# Annotated Redesign of a Minibinder Against a DUF2017 Domain-Containing Protein

The target is a DUF2017 domain-containing protein from Actinomycetota.

Target sequence: MARSKIFIQRKDGRIEVKIAPDAREFLKSVVDQLIAAESDGEHPWHGALHSPITPSADSDDPLRSFERQKMTATSAELMRLTLDESFLSQDEAFAWLASMQLGLRARTSEASIFTDEDLAQADEASLQTIRSLQFFLFELATTLS

Starting binder: LVERAKKIIEEIEKSDDANFEKAKELLQVIKKMSFLKRIKPLLIAAELLIKMYEKQKRRKASQ

Predicted starting complex, target first:
């Protein structure tokens, strides 16, 4: 069975999720870490979650910082609540996209992966997590594009 | 492939106005890239989609 899609946009706009239970367990572990990292300044992912995505004039605006933090936390909470769903609304699918993007960013930053050499030297557990997040993120992004 | 992705990212940064077509174009290039080279372009592609979706939601809310 080659090239089966794991995310399918249906005619009503919902996204059908056809991933195996152990893939759902993997994504649960990622999103649980995102949620834990939001409230725990000691968590390795905390800095990546609270850094601005774009270093713009917004970086000095406390309201923009709070809005970004709220959006990040809201996305992870929504993904956590919908991890077992077979169909996602557009809002839910974009919460998954945002959460998987943050997970990939946080995991690569934690592993100090900034160059091809860093990635080549990364340990197997780090590579497996990053590879899986890349796969899921690419597949969902393609479906929503 | 790497050079094509860099051009698309440069166009995105210059315009400061993301759109779905640029995200689609970037994703097509990413599809052909090796695992080691696609991380940053993929993060950018996802960011474009998220920003465009939020922009569309704000426009609908104001109608």

No laboratory binding measurements support what follows: the structures and the affinity outcomes alike are computed predictions.

## Trial 1: L27F, L42V, L43Q

These substitutions began from the starting design, the first current lead. On binder helix 2, L27 touched the target's F138 and A141. On helix 3, L42 met the target's Q134, L137 and F138, while L43 lay against Q101, L104 and R105 and made a backbone hydrogen bond to Q101.

Predicted affinity fell, so the starting design remained the current lead. F27 reached further, to the target's T142 and S145, but V42 lost Q134 and Q43 lost its backbone hydrogen bond. The smaller V42 and polar Q43 may have weakened a nonpolar patch, though the trial cannot separate them.

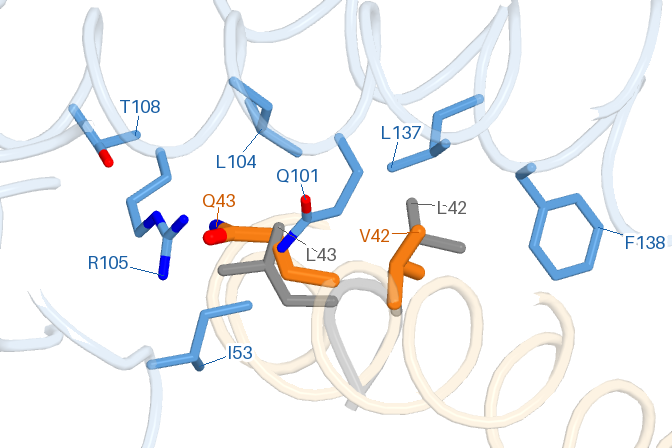
Close-up of L43Q and L42V, with the old side chains gray, the new ones orange and the target's I53, Q101, L104, R105, T108, L137 and F138 blue. In every panel, a dashed line is a polar contact in that particular model; the text goes by what most predictions agree on, which may be fewer bonds.

## Trial 2: K24R, F35Q, A46D

K24, on helix 2, touched the target's S145. On helix 3, F35 lay against L119, I130, R131 and Q134, with a backbone hydrogen bond to Q134, and A46 sat against L97 and Q101.

Predicted affinity was far lower, and the current lead stood. The model could not place this variant reliably, so its new contacts are unknown. One plausible cost is the charge that D46 would bring to a site beside the target's nonpolar L97.

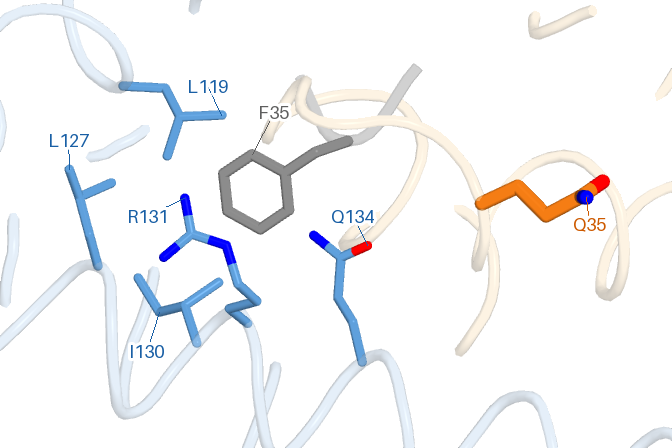
Close-up of F35Q, the variant laid onto the earlier design's pose, with the target's L119, L127, I130, R131 and Q134.

## Trial 3: R38N, A46L

Both substitutions were on helix 3. R38 touched the target's Q134; A46 was the small residue against L97 and Q101.

The current lead was kept, because predicted affinity fell sharply. Again no reliable placement emerged, leaving no contacts to compare. Leucine suits a nonpolar surface, but its extra size may have been hard to fit at 46.

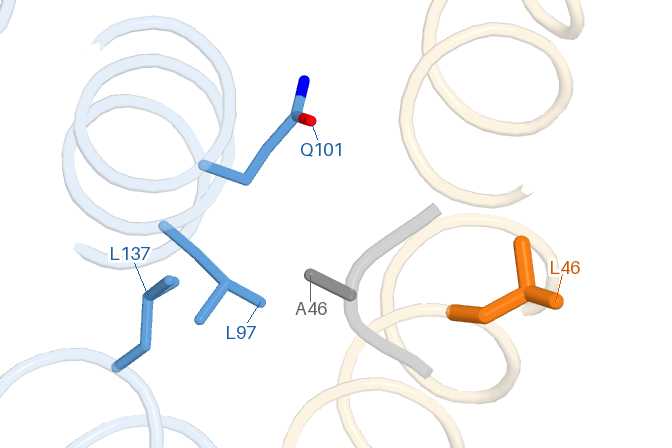
Close-up of A46L with the target's L97, Q101 and L137.

## Trial 4: F35L, R38L

Two neighboring parts of helix 3 changed: F35, with its broad contact across L119, I130, R131 and Q134, and R38, which touched Q134.

Predicted affinity was much lower, and neither substitution was carried forward. L35 kept the backbone hydrogen bond to the target's Q134 and gained F138, but lost L119, I130 and R131. L38 made only marginal contact with Q134. Losing the aromatic ring at 35 may have hurt, although R38L could have contributed.

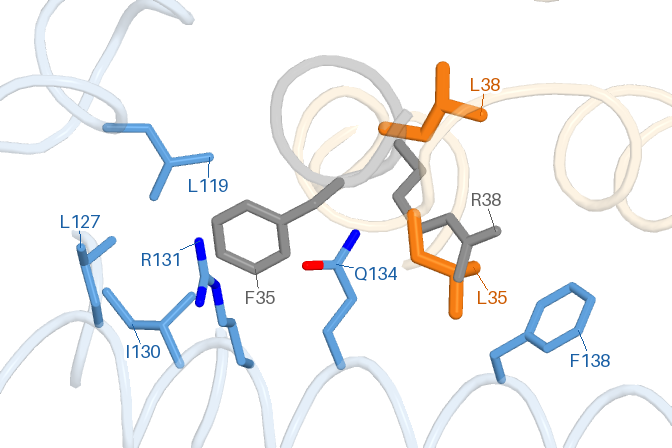
Close-up of F35L and R38L with the target's L119, L127, I130, R131, Q134 and F138.

## Trial 5: F35E, A46M, L49F

All three positions were on helix 3. F35 and A46 had the contacts already described, while L49 touched the target's L97, A141 and S145.

Predicted affinity dropped by a large margin, leaving the current lead in place. The variant had no dependable modelled placement. Added bulk at 46 and 49 may have been difficult to accommodate, but the separate effects are unknown.

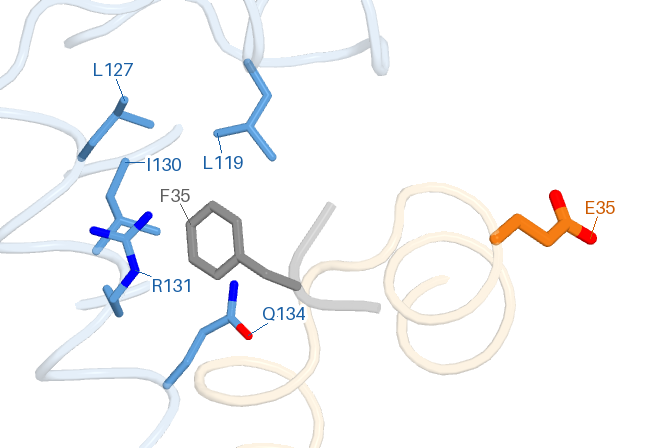
Close-up of F35E, the variant laid onto the earlier design's pose, with the target's L119, L127, I130, R131 and Q134.

## Trial 6: A18P, F35E, K37D

A18 was in a binder loop, away from the target. On helix 3, F35 spanned its mostly nonpolar patch, and K37 came only marginally near the target's D116.

Predicted affinity was essentially unchanged; the current lead stayed as it was. P18 still made no contact. E35 kept only R131, now through a salt bridge, while D37 placed a second negative charge near D116. The attraction between E35 and R131 may have offset some lost contact.

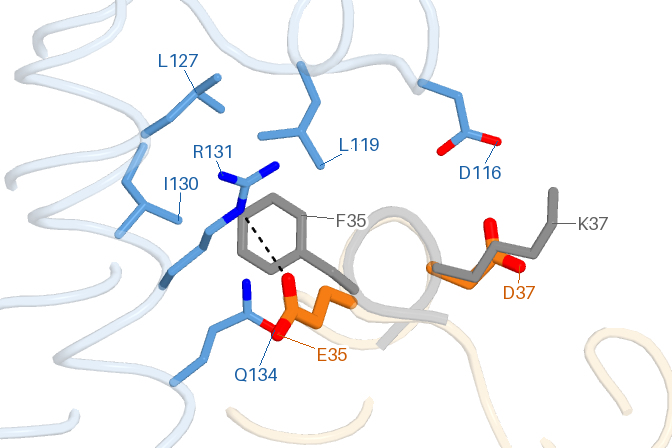
Close-up of F35E and K37D with the target's D116, L119, L127, I130, R131 and Q134.

## Trial 7: K31R, F35Y

K31, on helix 2, touched the target's F138. F35, on helix 3, again supplied both its broad contact and its backbone hydrogen bond to Q134.

This pair left predicted affinity about level, and it was not adopted. R31 still met F138 but sat near the target's R3, which is also positive. Y35 retained Q134 and the backbone hydrogen bond while losing L119, I130 and R131. Its retained aromatic ring may help explain the tolerance.

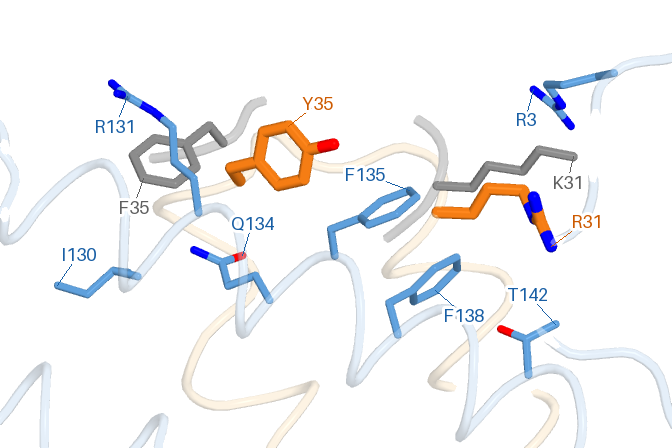
Close-up of F35Y and K31R with the target's R3, I130, R131, Q134, F135, F138 and T142.

## Trial 8: K31L, L43A, Y53Q

K31 touched the target's F138 from helix 2. On helix 3, L43 contacted Q101, L104 and R105, with its backbone bonded to Q101. Y53, further along, touched Q90, D91 and F94, and its side chain made hydrogen bonds to D91's backbone and to D91 itself.

There was little change in predicted affinity, so the current lead remained. L31 held F138, A43 kept only R105, and Q53 retained F94 and one hydrogen bond to D91. F20 gained contact with S145. The contacts do not show why these losses cost so little.

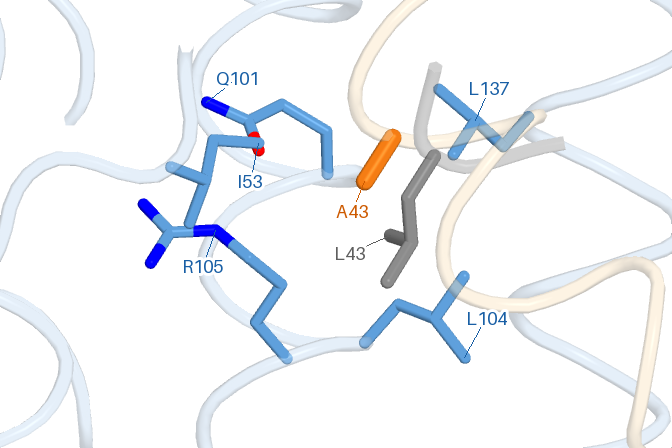
Close-up of L43A with the target's I53, Q101, L104, R105 and L137.

## Trial 9: F35W, R38K, L42K

These helix 3 residues converged on the target's Q134: F35 and L42 also reached nonpolar neighbors, while R38 touched Q134 alone.

Predicted affinity was far lower, and the current lead was retained. W35 and K38 made only slight contact with Q134. K42 formed a hydrogen bond to Q134 and kept F138, but lost L137. A positive charge at 42 was probably a poor match for this nonpolar neighborhood.

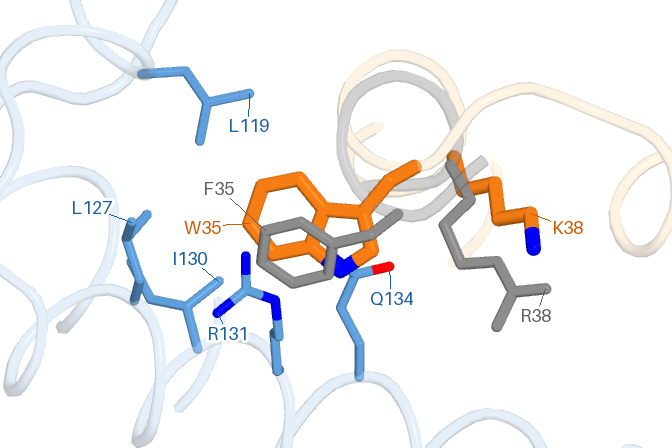
Close-up of F35W and R38K with the target's L119, L127, I130, R131 and Q134.

## Trial 10: F35I, L42Y, I50Y

F35 and L42 occupied their established helix 3 contacts. I50, later on that helix, touched the target's L97 and A98.

A steep fall in predicted affinity kept the current lead unchanged. The complex could not be modelled with confidence. Tyrosine is larger and more polar than leucine or isoleucine, a possible problem at 42 and 50.

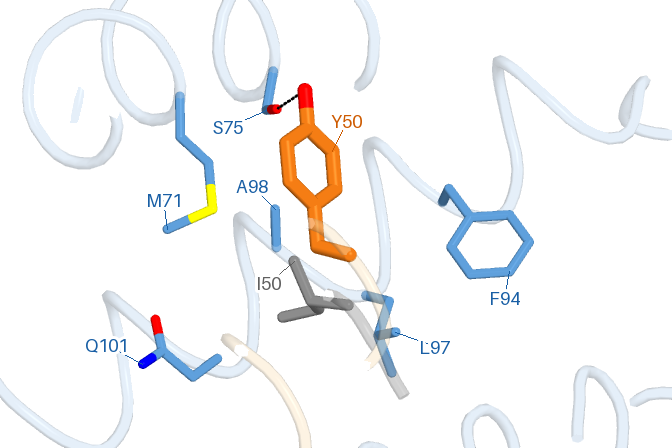
Close-up of I50Y with the target's M71, S75, F94, L97, A98 and Q101.

## Trial 11: K31L, A46L

K31 contacted the target's F138 from helix 2, and A46 contacted L97 and Q101 from helix 3.

Predicted affinity was lower, though not drastically, and neither change was kept. L31 still touched F138. L46 added L137 to its contacts, while the unchanged L42 lost that same residue. The larger side chain at 46 may therefore have displaced a useful neighbor.

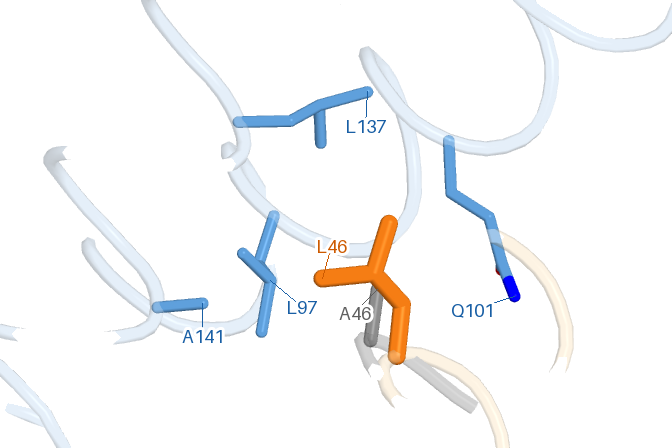
Close-up of A46L with the target's L97, Q101, L137 and A141.

## Trial 12: K24Q, K31F, I50V

On helix 2, K24 touched the target's S145 and K31 touched F138. On helix 3, I50 sat against L97 and A98.

Predicted affinity barely moved, so the current lead was unchanged. Q24's side chain gained a hydrogen bond to S145's backbone; F31 and V50 preserved their predecessors' contacts. Elsewhere, F20 met S145 and L43 met I53, while E47 lost its hydrogen bond to Q101. Valine's nonpolar character probably suited position 50.

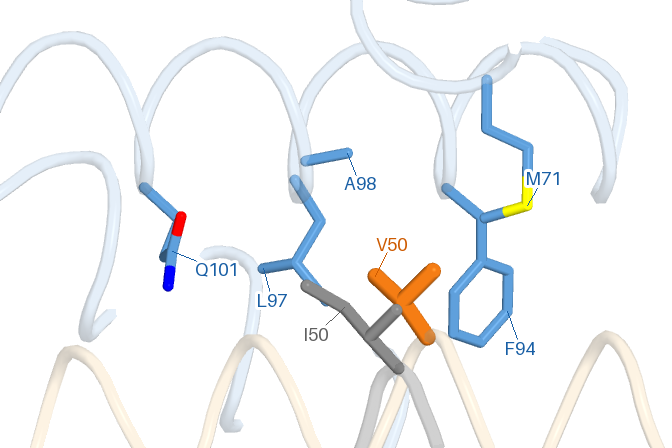
Close-up of I50V with the target's M71, F94, L97, A98 and Q101.

## Trial 13: E47A, L49I

E47, on helix 3, touched the target's I53 and made a hydrogen bond to Q101. Nearby, L49 contacted L97, A141 and S145.

Predicted affinity rose, and both substitutions entered the new current lead. A47 made only slight contact with Q69 and Q101. I49 kept all the old contacts and added F94. New contacts also joined F20 to S145, L27 to T142 and K40 to T54. Isoleucine's nonpolar fit may have helped, but the gain belongs to the pair.

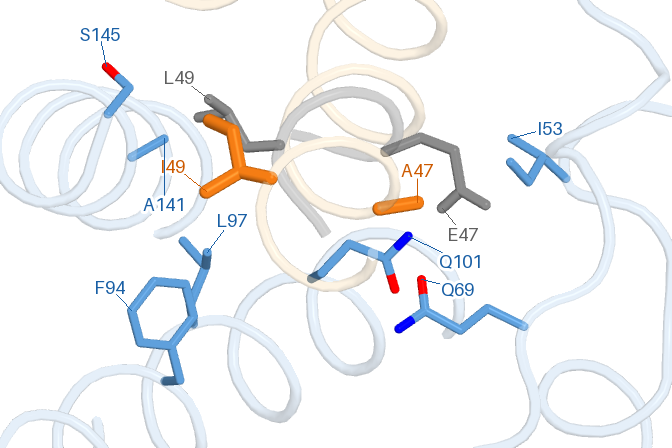
Close-up of L49I and E47A with the target's I53, Q69, F94, L97, Q101, A141 and S145.

## Trial 14: K24R, K31D, K51E

Starting now with A47 and I49 in place, K24 touched the target's S145, and K31 touched F138 while lying near the positive R3. K51, on helix 3, had only a slight contact with F66.

Predicted affinity was higher again, and all three substitutions joined the current lead. R24's side chain made a hydrogen bond to S145's backbone, D31 kept F138, and E51 formed a salt bridge with R68. On helix 1, V2 reached P62, E10 reached F66 and E13 paired with R68. Better charge matching is a likely contributor, without isolating any one change.

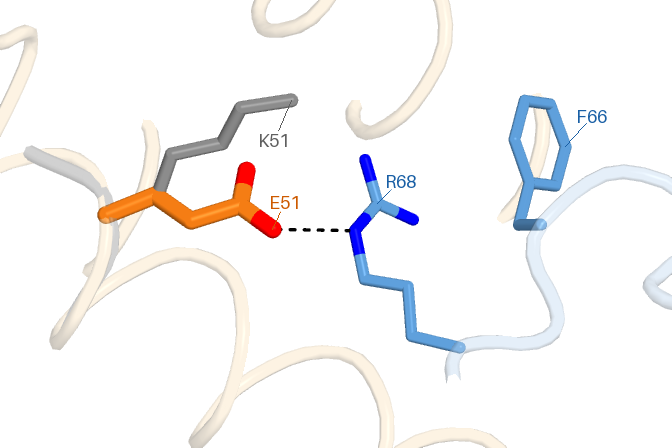
Close-up of K51E with the target's F66 and R68.

## Trial 15: F35E, A47E

In the current lead, F35 touched the target's L119, L127, I130, R131 and Q134, with its backbone bonded to Q134. A47 made only marginal contact with R68 and Q101.

Predicted affinity fell a long way, and the current lead held. E35 kept R131 through a salt bridge. E47 touched I53, paired with R68 and made a hydrogen bond to Q101. E13 gained P55, but V2 lost P62, and I9 and E10 lost F66. The new polar contacts evidently did not compensate in the prediction.

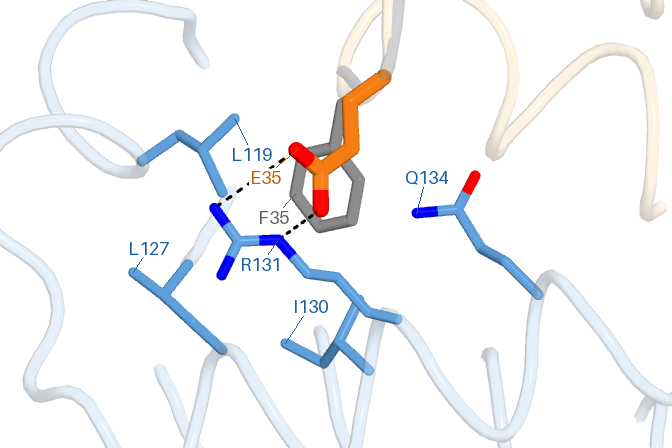
Close-up of F35E with the target's L119, L127, I130, R131 and Q134.

## Trial 16: F35E, L42T, A47E

F35 and A47 began as in the previous trial; L42 still touched the target's Q134, L137 and F138.

The current lead survived another large drop in predicted affinity. The binder shifted. E35 and E47 both made salt bridges, to R131 and R68, and E47 also touched I53 and bonded to Q101. T42 made a hydrogen bond to Q134 and kept L137 and F138. K37 paired with D116 and I39 met I130, but the same helix 1 contacts with P62 and F66 disappeared. Less nonpolar surface at 42 may have contributed.

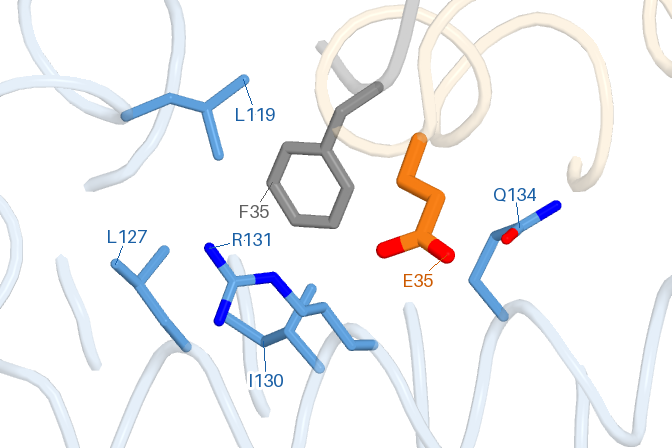
Close-up of F35E with the target's L119, L127, I130, R131 and Q134.

## Trial 17: F35E, L42T, I49A

Here F35 and L42 again supplied broad helix 3 contacts, and I49 touched the target's F94, L97, A141 and S145.

Predicted affinity was far lower, leaving the current lead intact. The binder shifted, E35 and A49 lost the target, and T42 only grazed L137. The helix 1 contacts with P62 and F66 vanished too. Reduced nonpolar contact is a likely reason, shared among the changes.

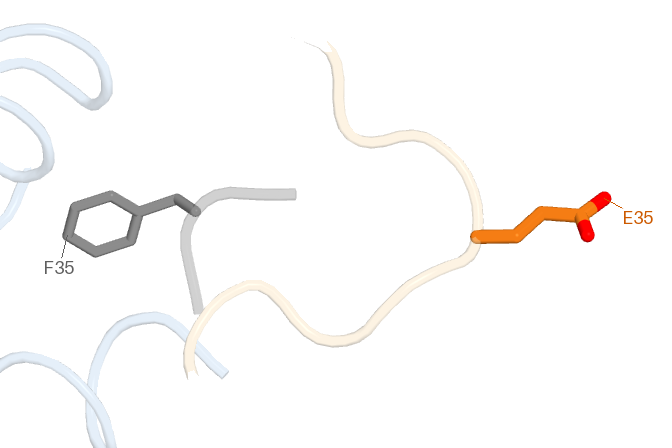
Close-up of F35E, with the old binder laid onto the new pose; no target residue is close enough to be drawn.

## Trial 18: L42T, A47E

L42 met the target's Q134, L137 and F138; A47 lay near R68 and Q101 with little contact.

Predicted affinity again fell greatly, and neither substitution was accepted. T42 gained a hydrogen bond to Q134 while keeping L137 and F138. E47 paired with R68 and bonded to Q101, and K37 paired with D116. Helix 1 lost its contacts with P62 and F66, a possible cost that the added polar contacts did not repay.

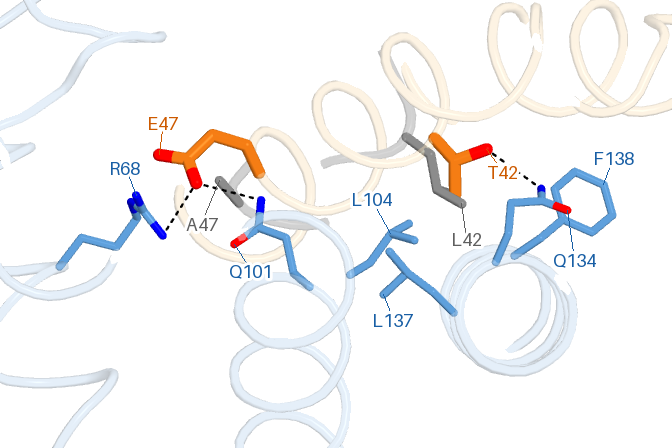
Close-up of L42T and A47E with the target's R68, Q101, L104, Q134, L137 and F138.

## The Final Design

The best design was the one from trial 14, carrying K24R, K31D, E47A, L49I and K51E. Its predicted affinity was far higher than that of the starting design.

Final binder: LVERAKKIIEEIEKSDDANFEKARELLQVIDKMSFLKRIKPLLIAAALIIEMYEKQKRRKASQ

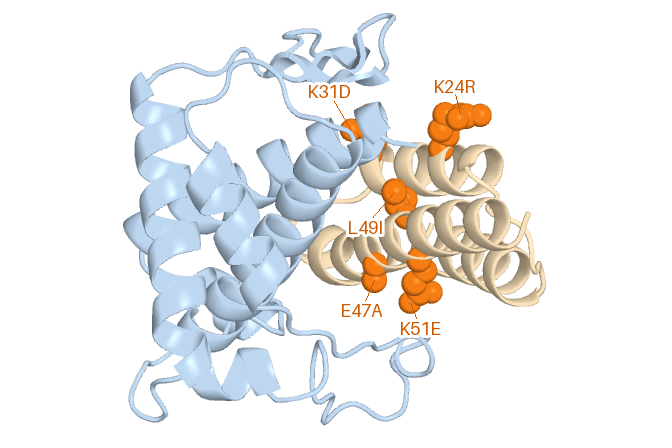
The whole final complex, with the target pale blue, the binder pale orange and the side chains that differ from the start shown as orange spheres.

## What This Target Wants From a Binder

The predictions favor a nonpolar center on helix 3. L42 faces the target's L137 and F138, I49 faces F94, L97 and A141, and I50 faces L97 and A98. Valine was tolerated at 50. Every replacement tried at 42 accompanied a loss, but always alongside other changes. At 46, small alanine looks safest: larger or charged replacements all came with losses, again never alone.

At 35, an aromatic residue is a sensible default. Phenylalanine spans the patch around the target's I130 and Q134, and tyrosine was tolerated. Tryptophan appeared only in a poor combination. Glutamate gave mixed results despite its possible salt bridge with R131.

At the edges, the predictions favor matching charge and polarity: E51 and E13 with the target's R68, and a long polar side chain at 24 for S145's backbone. Position 31 looks forgiving, since several kinds of side chain kept F138. Small alanine at 47 belongs to the best design, while restoring glutamate there accompanied large losses.

The main caution is against trading nonpolar contact for isolated polar bonds. New hydrogen bonds and salt bridges did not rescue several variants, especially when helix 1 lost the target's P62 and F66. Because most substitutions came in groups, these are preferences to test separately, not settled rules.